# Binding the helical face of a Streptomyces AfsR/SARP family regulator

A phenylalanine, set among leucines and alanines on neighbouring helices, marks this site on an AfsR/SARP family transcriptional regulator from an unclassified Streptomyces. The binder is an 85-residue miniprotein with two helices. Every structure here is computed, and every verdict on binding is derived from those models rather than measured.

Target sequence: MRYLILGVTEARDERGAALPLGGMRLRALLAALALRPGRAVPVTELVADVWADELPADATAALQALVGRLRRVLGKDALTSGPGGYRLVARPEDVDLYVFERLARQGGAELEADALADAARTLRNALAVLSREVVDG

Starting binder: MKKKKKKKKEKKEREELSEELSRIPEKIYEFALDKYGISKDVFEEYRENGREAAEEIMEEYFELFNEIKEELFEVLEAVEKKAKK

In silico complex, binder last:
């Protein structure tokens, strides 16, 4: 599973196909979880992220329903719940933000080492991450 | 003599590109964090003024993102030019 949060929030399966997230609230929930991959996010933070100043009467129940919808889209093993809140079962390499950070750092190191051809390739791949382009190479 | 001076200038130019590049991951991370605040504005605008108004806020959001992409593209072009000699 790959998570794209640097533009319109998307989740893509192993084949690169976009999963049906539907509306803005489900996308906001996914983005909030994917910013902290593998870490539990408190219910209070998730409620604030998704509803901002328009809290539902029963925010905990509304969040539970939204998490249930997200779980149906991503799969049963994609999310966990516990006393610390909800957690996206993911690593930084599954999230475009952190893939970009790694590639930019790698390109910088290659540039400092005067490996110009490698640096150009790595930076081209980093730019492709920001543009959601398929990278051949 | 000429060759040594050219090599020193090229090293300084490479070091300047590396320094510029080193700031881009931080800008992208800060953009990702600020996206949270922009998302709140989009939800509020949609509620009060409809989908079209919310889309205008989203367009401003993507303009900021595109500015960072352009900065990275300029670094890439400079590196590619140096790689070709």
């Amino acid at each position: 599973m790959r998570y794209l949060i640097l533009g319109v929030t998307e989740a893509r399966d192993e084949r690169g196909a976009a999963l049906p997230l539907g509306g803005m609230r489900l996308r906001a929930l996914l983005a909030a979880l994917a910013l902290r991959p593998g870490r539990a996010v408190p219910v209070t933070e998730l409620v604030a992220d998704v509803w901002a100043d328009e809290l539902p009467a029963d925010a905990t129940a509304a969040l539970q329903a939204l998490v249930g919808r997200l779980r149906r889209v991503l799969g049963k093993d994609a999310l966990t719940s516990g006393p610390g809140g909800y957690r996206l079962v993911a690593r930084p390499e599954d999230v475009d933000l952190y893939v970009f950070e790694r590639l930019a750092r790698q390109g910088g190191a290659e540039l400092e080492a005067d490996a110009l051809a490698d640096a150009a390739r790595t930076l081209r791949n980093a730019l492709a991450v920001l543009s959601r382009e398929v990278v051949d190479g | 003599m000429k060759k040594k001076k050219k090599k020193k200038k090229e090293k300084k130019e490479r070091e300047e590109l590396s320094e510029e590049l080193s700031r881009i991951p931080e800008k992208i991370y800060e953009f990702a964090l600020d996206k949270y605040g922009i998302s709140k504005d989009v939800f509020e605008e949609y509620r009060e003024n409809g989908r079209e108004a919310a889309e205008e806020i989203m367009e401003e959001y993507f303009e900021l993102f595109n500015e960072i992409k352009e900065e990275l593209f300029e670094v890439l072009e400079a590196v590619e030019k140096k790689a070709k000699k």

Each step mutates the baseline, the best design so far. Mutated residues are always the binder's, and the partners they contact are the target's.

## Step 1: R14Y/I28Y/K69Y

On the first helix, Arg14 forms a salt bridge with target Asp114, and Ile28 lies against Leu6, Phe100 and Leu130. Lys69, on the second helix, also meets Leu130. If only tighter binders are worth making, does R14Y/I28Y/K69Y qualify?

Prediction: It doesn't; binding falls sharply. The model cannot place the binder reliably. The missing charge pair or crowding by the new rings could be responsible.

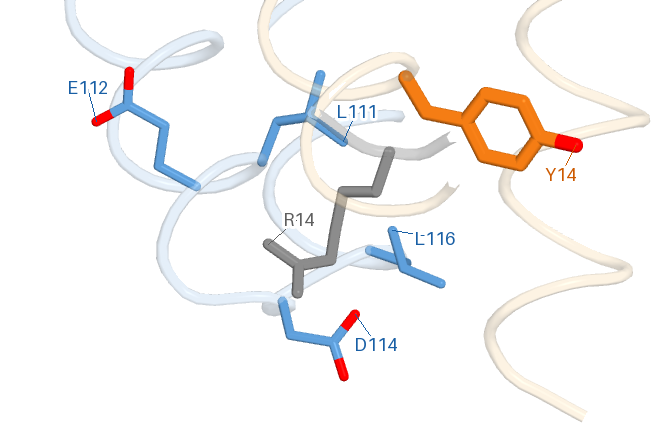
R14Y laid onto the baseline pose near target Leu111, Glu112 and Asp114, with the old side chain gray, the new one orange and target residues blue. These views use one predicted model apiece and draw its polar contacts as dashes; the description keeps to bonds found in a majority of the models.

## Step 2: E80Y

Glu80, late in the second helix, pairs with target Arg124. Does E80Y bind more tightly than the baseline?

Prediction: No, far less tightly. No dependable pose emerges. Tyrosine cannot balance arginine's charge, so the salt bridge probably matters, though the ring's bulk may also interfere.

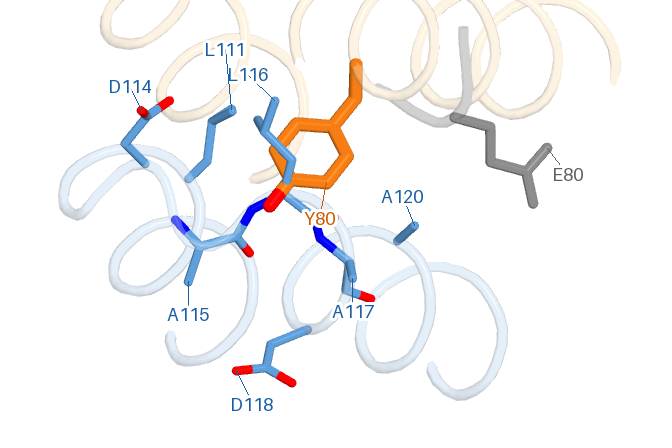
E80Y laid onto the baseline pose near target Leu116, Ala117 and Ala120.

## Step 3: L17R/Y29E/F65L

Leu17 grazes target Leu111, Tyr29 rests on Leu97, and Phe65 covers Leu6 and Leu130. In which direction does L17R/Y29E/F65L push binding?

Prediction: Steeply downward, with the pose uncertain. Adding charges beside leucines while shrinking Phe65 plausibly weakens the hydrophobic face.

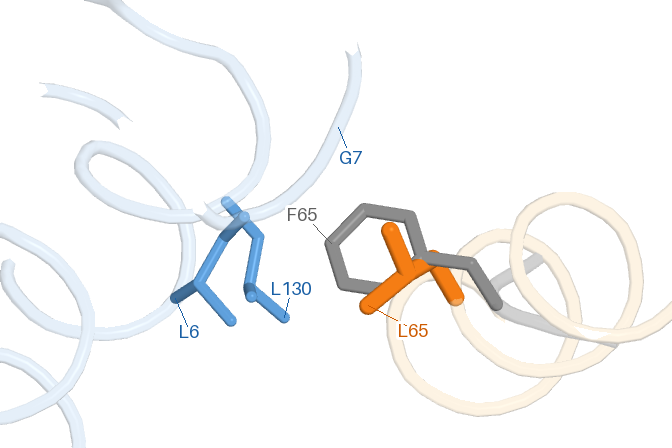
F65L with target Leu6, Gly7 and Leu130.

## Step 4: E44L/F65M/L72Q

Glu44 sits near the like charge of target Asp53, Phe65 covers Leu6 and Leu130, and Leu72 nestles against Phe100, Ala126 and Leu127. On a budget reserved for improvements, does E44L/F65M/L72Q qualify?

Prediction: It doesn't; binding drops heavily, and no reliable complex appears. Any relief from repulsion may be outweighed by losing the ring at 65 or putting a polar amide among nonpolar residues.

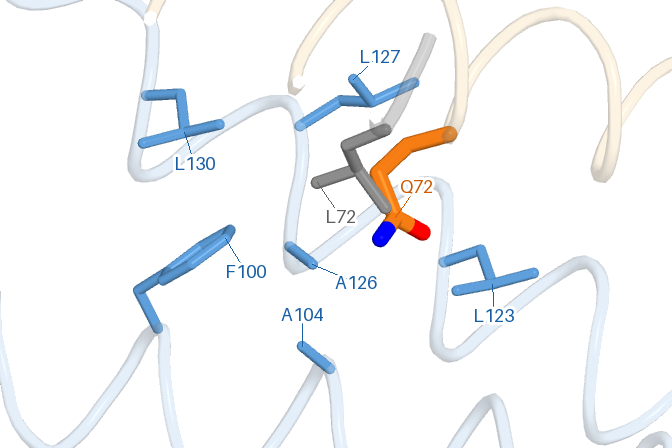
L72Q with target Phe100, Leu123, Ala126 and Leu127.

## Step 5: S39A/L72F

Ser39 has no lasting target contact, while Leu72 meets Phe100, Ala126 and Leu127. Does S39A/L72F hold the target more tightly?

Prediction: Yes, more tightly. Phe72 keeps those partners and adds target Leu123 and Leu130, while Ala39 makes no steady contact. The ring probably fills the hydrophobic patch better, although neither mutation is tested alone. Both enter the baseline.

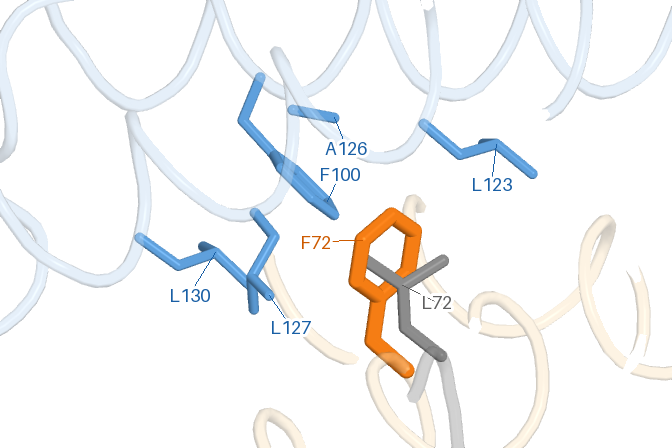
L72F with target Phe100, Leu123, Ala126, Leu127 and Leu130.

## Step 6: F31Q/F43H/F65H

Phe31 brushes target Gly7, Phe43 leans on Glu54, and Phe65 lies over Leu6 and Leu130. Which way does F31Q/F43H/F65H move binding?

Prediction: Downward. Gln31 loses touch, His43 only skims target Arg25, and His65 only skims Leu6. These more polar side chains seem to bury less of the target's surface.

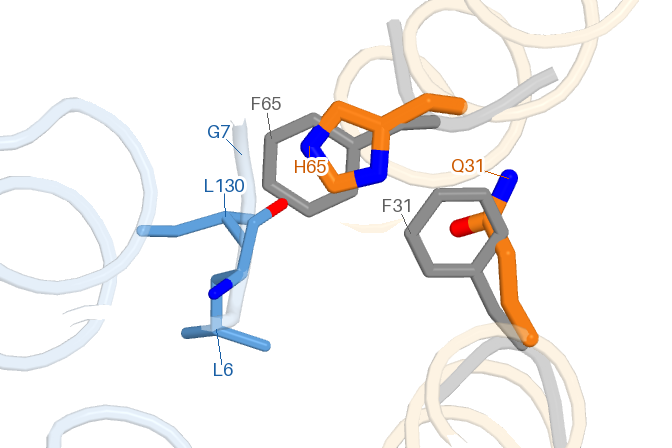
F65H and F31Q with target Leu6, Gly7 and Leu130.

## Step 7: F65N

This time only Phe65, the ring over target Leu6 and Leu130, changes. If funds go only to stronger binders, does F65N qualify?

Prediction: It doesn't; binding goes down. Asn65 hardly reaches Leu6, and binder Phe62 loses target Gly7. This lone mutation suggests that the leucines need a large nonpolar partner.

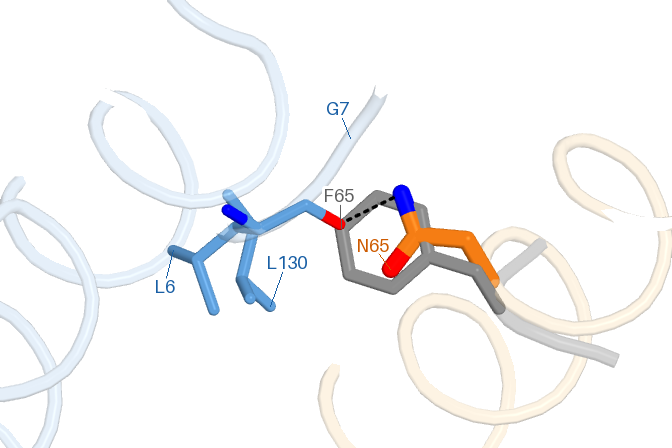
F65N with target Leu6, Gly7 and Leu130.

## Step 8: Y36P

Tyr36, in the first helix, hydrogen-bonds to the backbone of target Ala31 and Ala32 and touches Leu35 and Asp49. Is Y36P a tighter binder than the baseline?

Prediction: Yes, it is tighter. Pro36 retains only Asp49, while binder Arg47 gains packing on target Glu54 and binder Lys40 loses its salt bridge to Asp53. The contacts do not explain the gain; proline may reshape the helix favorably. Y36P joins the baseline.

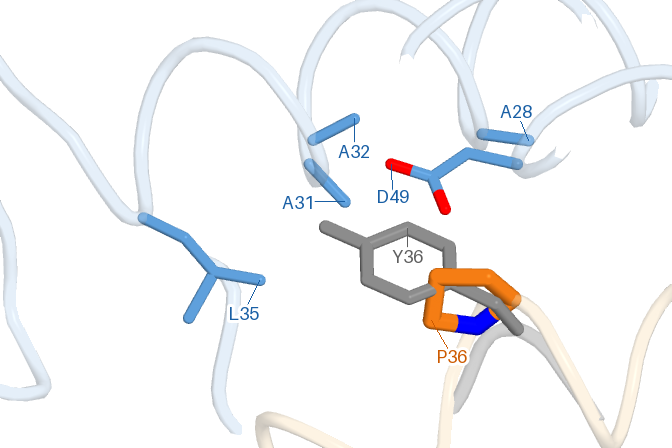
Y36P with target Ala31, Ala32, Leu35 and Asp49.

## Step 9: I24T/K35D/F73L

Ile24 touches target Phe100, and Phe73 touches Leu127. Lys35 hydrogen-bonds to Thr9 and the backbone of Ile5 and Gly7. Where does I24T/K35D/F73L send binding?

Prediction: Far downward. Thr24 still meets Phe100, but Leu73 scarcely reaches Leu127 and Asp35 leaves the loop. Short, negative aspartate cannot donate hydrogen bonds to backbone carbonyls, a likely part of the loss.

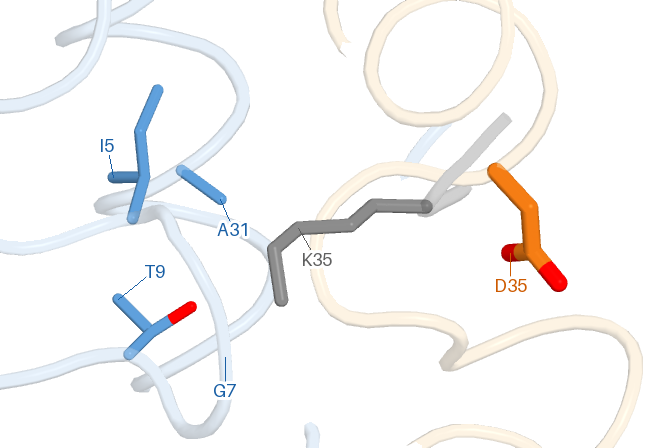
K35D with target Ile5, Gly7, Thr9 and Ala31.

## Step 10: F62M/F73P

On the second helix, Phe62 lies against target Gly7 and Val8, and Phe73 against Leu127. With money only for improved binding, does F62M/F73P qualify?

Prediction: It doesn't; binding declines greatly. Neither new residue keeps a steady contact, and the binder shifts position. Proline may distort this helix, compounding the loss of both rings.

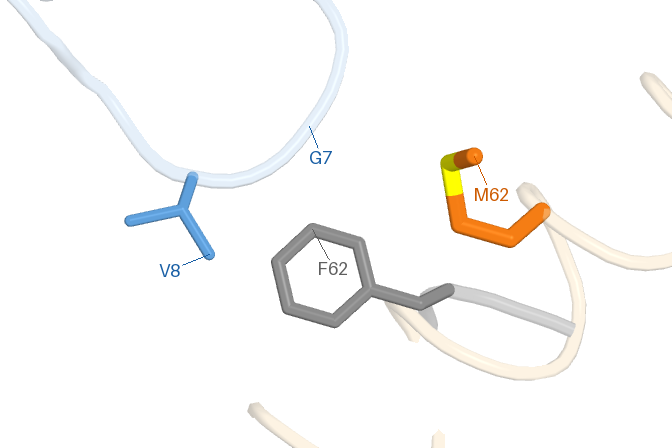
F62M with target Gly7 and Val8.

## Step 11: Y29E

Tyr29, midway along the first helix, rests on target Leu97. Does Y29E bind more tightly?

Prediction: No, about as tightly. Glu29 gives up that packing and approaches the like charge of target Glu101, yet little changes. The position appears tolerant, which points toward the other mutations in step 3. The baseline keeps Tyr29.

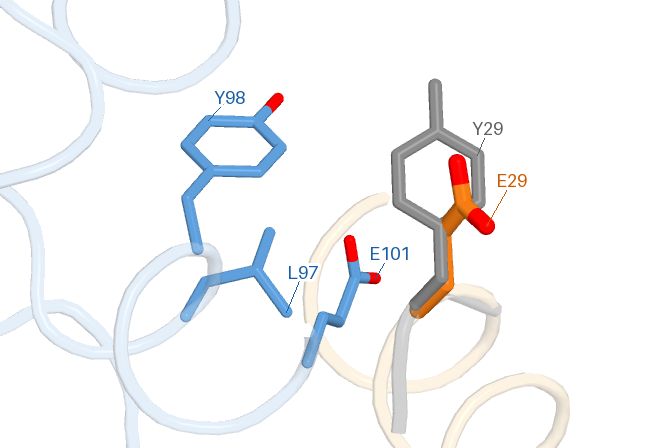
Y29E with target Leu97, Tyr98 and Glu101.

## Step 12: L17V/A39G/F72L

Leu17 grazes target Leu111, Ala39 grazes Met24, and Phe72 spans Phe100, Leu123, Ala126, Leu127 and Leu130. In which direction does L17V/A39G/F72L push binding?

Prediction: Sharply downward. Val17 and Gly39 keep their faint contacts, but Leu72 lets go of Leu123 and Leu130. This supports the reading of step 5, although valine and glycine may also weaken the first helix.

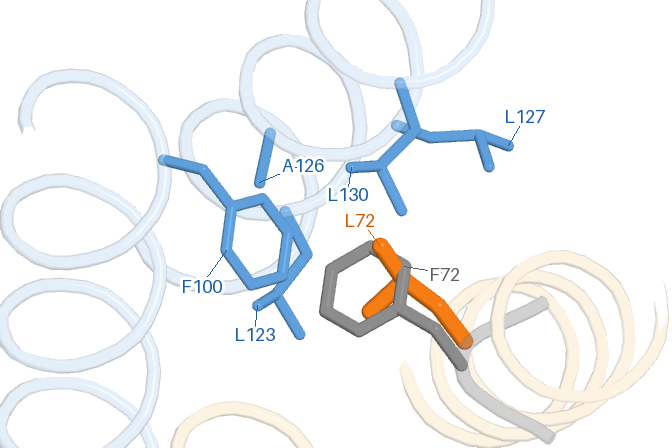
F72L with target Phe100, Leu123, Ala126, Leu127 and Leu130.

## Step 13: R47L/F65V/L76A

Arg47 pairs with target Glu54, Phe65 covers Leu6, Gly7 and Leu130, and Leu76 fits against Ala120, Leu123, Arg124 and Leu127. If a variant must improve binding to be made, does R47L/F65V/L76A qualify?

Prediction: It doesn't; binding is much weaker. Leu47 disengages, Val65 merely brushes Leu6, and Ala76 merely brushes Leu123. The lost salt bridge and thinner packing probably share the blame.

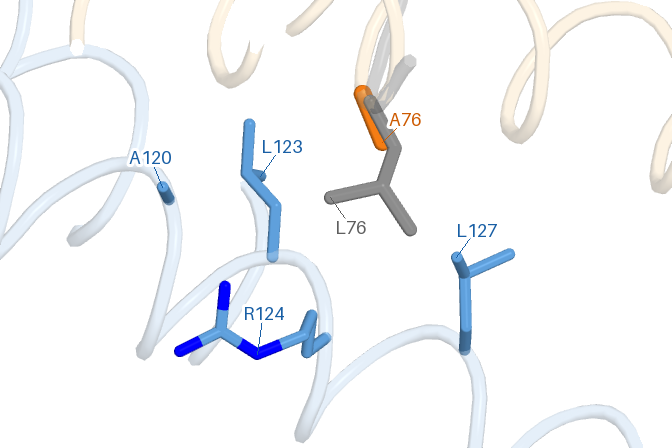
L76A with target Ala120, Leu123, Arg124 and Leu127.

## Step 14: R14H/Y29V/K40Y

Arg14 engages target Leu111, Asp114 and the Glu112 backbone. Tyr29 touches Leu97, and Lys40 touches Ala52. Does R14H/Y29V/K40Y grip more tightly than the baseline?

Prediction: No, less tightly. His14 holds Leu111 but loses the Asp114 salt bridge, and Val29 makes only light contact. Tyr40 adds target Trp51 and Glu54, while binder Arg47 loses packing on Glu54. Since position 29 tolerates glutamate, suspicion falls more on the other mutations.

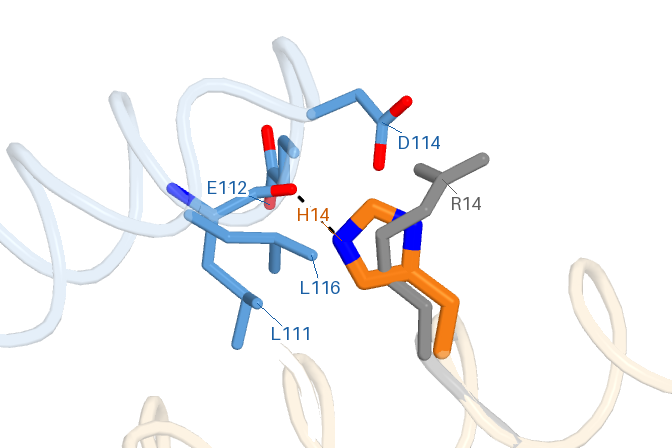
R14H with target Leu111, Glu112 and Asp114.

## Step 15: K35R/F65I/E80N

Lys35 bonds to the target loop from Ile5 to Thr9, Phe65 covers Leu6, Gly7 and Leu130, and Glu80 pairs with Arg124. Which way does K35R/F65I/E80N drive binding?

Prediction: Strongly downward, with no trustworthy pose. Arginine keeps lysine's charge but may fit the loop poorly. The other mutations alter positions already sensitive in steps 2 and 7.

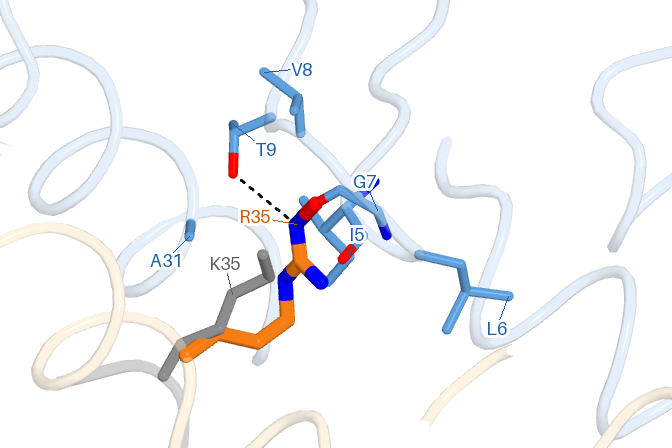
K35R with target Ile5, Gly7, Thr9 and Ala31.

## Step 16: I24L/F72Y

Ile24 and Phe72 both meet target Phe100, and Phe72 also spans the patch from Leu123 to Leu130. When only gains justify the cost, does I24L/F72Y qualify?

Prediction: It doesn't; binding falls a long way. Leu24 loses Phe100, and Tyr72 loses Ala126. A hydroxyl may be costly to bury here, and leucine's different branching may also matter.

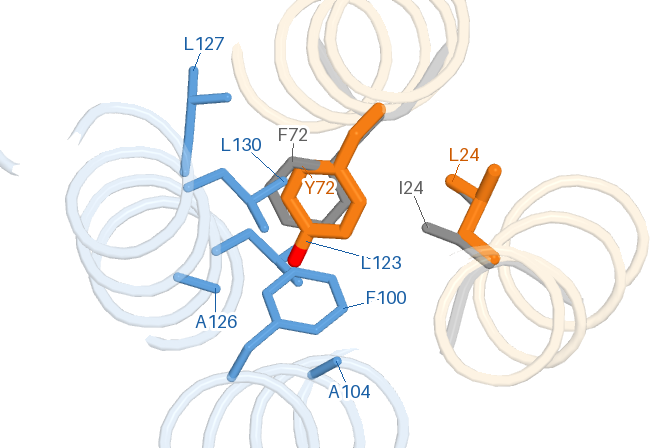
F72Y and I24L with target Phe100, Leu123, Ala126 and Leu127.

## Step 17: P25A/I28M/L33A

On the first helix, Pro25 skims target Phe100, Glu101 and Ala104, Ile28 lies against Leu6 and Phe100, and Leu33 skims Leu35. Does P25A/I28M/L33A bind more tightly?

Prediction: Yes, more tightly. Met28 extends to target Leu130, which binder Phe65 releases, and both alanines keep their light contacts. Methionine's reach and alanine's preference for helices could each help, but their effects cannot be separated. All three enter the baseline.

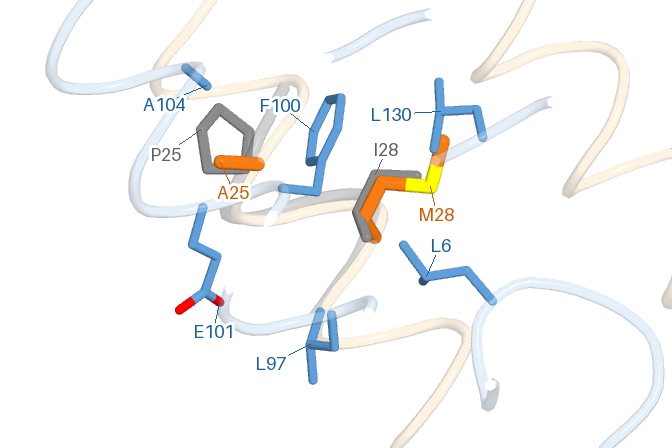
I28M and P25A with target Leu6, Phe100, Ala104 and Leu130.

## Step 18: K82L

Lys82, near the binder's C-terminus, rests on target Leu116. In which direction does K82L push binding?

Prediction: Nowhere much; it stays put. Leu82 touches the same residue, so lysine's hydrocarbon stem presumably does the job already. Lys82 remains.

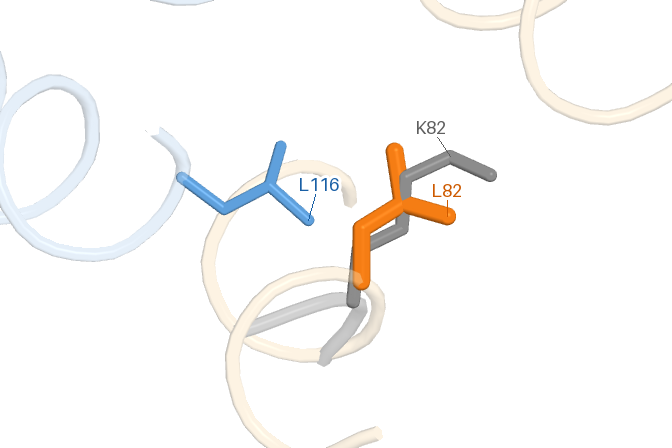
K82L with target Leu116.

## Step 19: A25I/K35Q/K40S

Ala25 skims target Phe100, Glu101 and Ala104. Lys35 touches Ile5 and Ala31 and hydrogen-bonds to Gly7 and Thr9, while Lys40 touches Ala52. On a budget limited to better binders, does A25I/K35Q/K40S qualify?

Prediction: It doesn't; binding is essentially flat. Ile25 settles against target Glu101, Ala104 and Arg105, while Ser40 only grazes its neighbours. Gln35 hydrogen-bonds to Ile5, Gly7 and Thr9, suggesting that a neutral donor can serve, though gains and losses may cancel. The baseline stands.

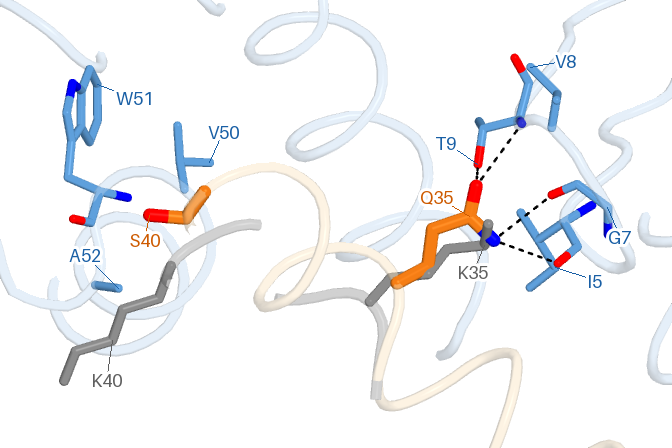
K35Q and K40S with target Ile5, Gly7, Thr9 and Ala52.

## The resulting design

The best design comes from step 17 and carries P25A/I28M/L33A/Y36P/S39A/L72F. It is predicted to bind far better than the starting binder, with a confidently modelled interface.

Final binder: MKKKKKKKKEKKEREELSEELSRIAEKMYEFAADKPGIAKDVFEEYRENGREAAEEIMEEYFELFNEIKEEFFEVLEAVEKKAKK

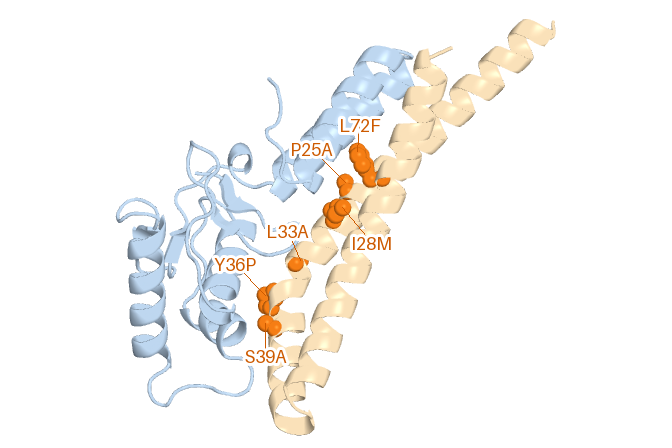
The whole final complex, with the target pale blue, the binder pale orange and side chains that differ from the start as orange spheres.

## What this target wants

The predictions favor large nonpolar side chains against target Leu6, Phe100, Leu123, Leu127 and Leu130. Binder Phe72 is central, supported by Ile24, Met28, Phe73 and Leu76, while Phe62 and Phe65 cover the target's N-terminal loop. Phe65 is tested alone; the evidence for the others comes from combined mutations.

Around this core, the models favor a long hydrogen-bond donor at binder position 35, lysine or perhaps glutamine, and opposite charges for target Asp114, Glu54 and Arg124. Binder Arg14, Arg47 and Glu80 supply these, with the most direct evidence for Glu80. Proline is preferred to tyrosine at 36, while positions 29 and 82 tolerate the changes tried alone.

The predictions argue against smaller or more polar residues in the core, aspartate at 35, proline at 73 and the removal of those salt bridges.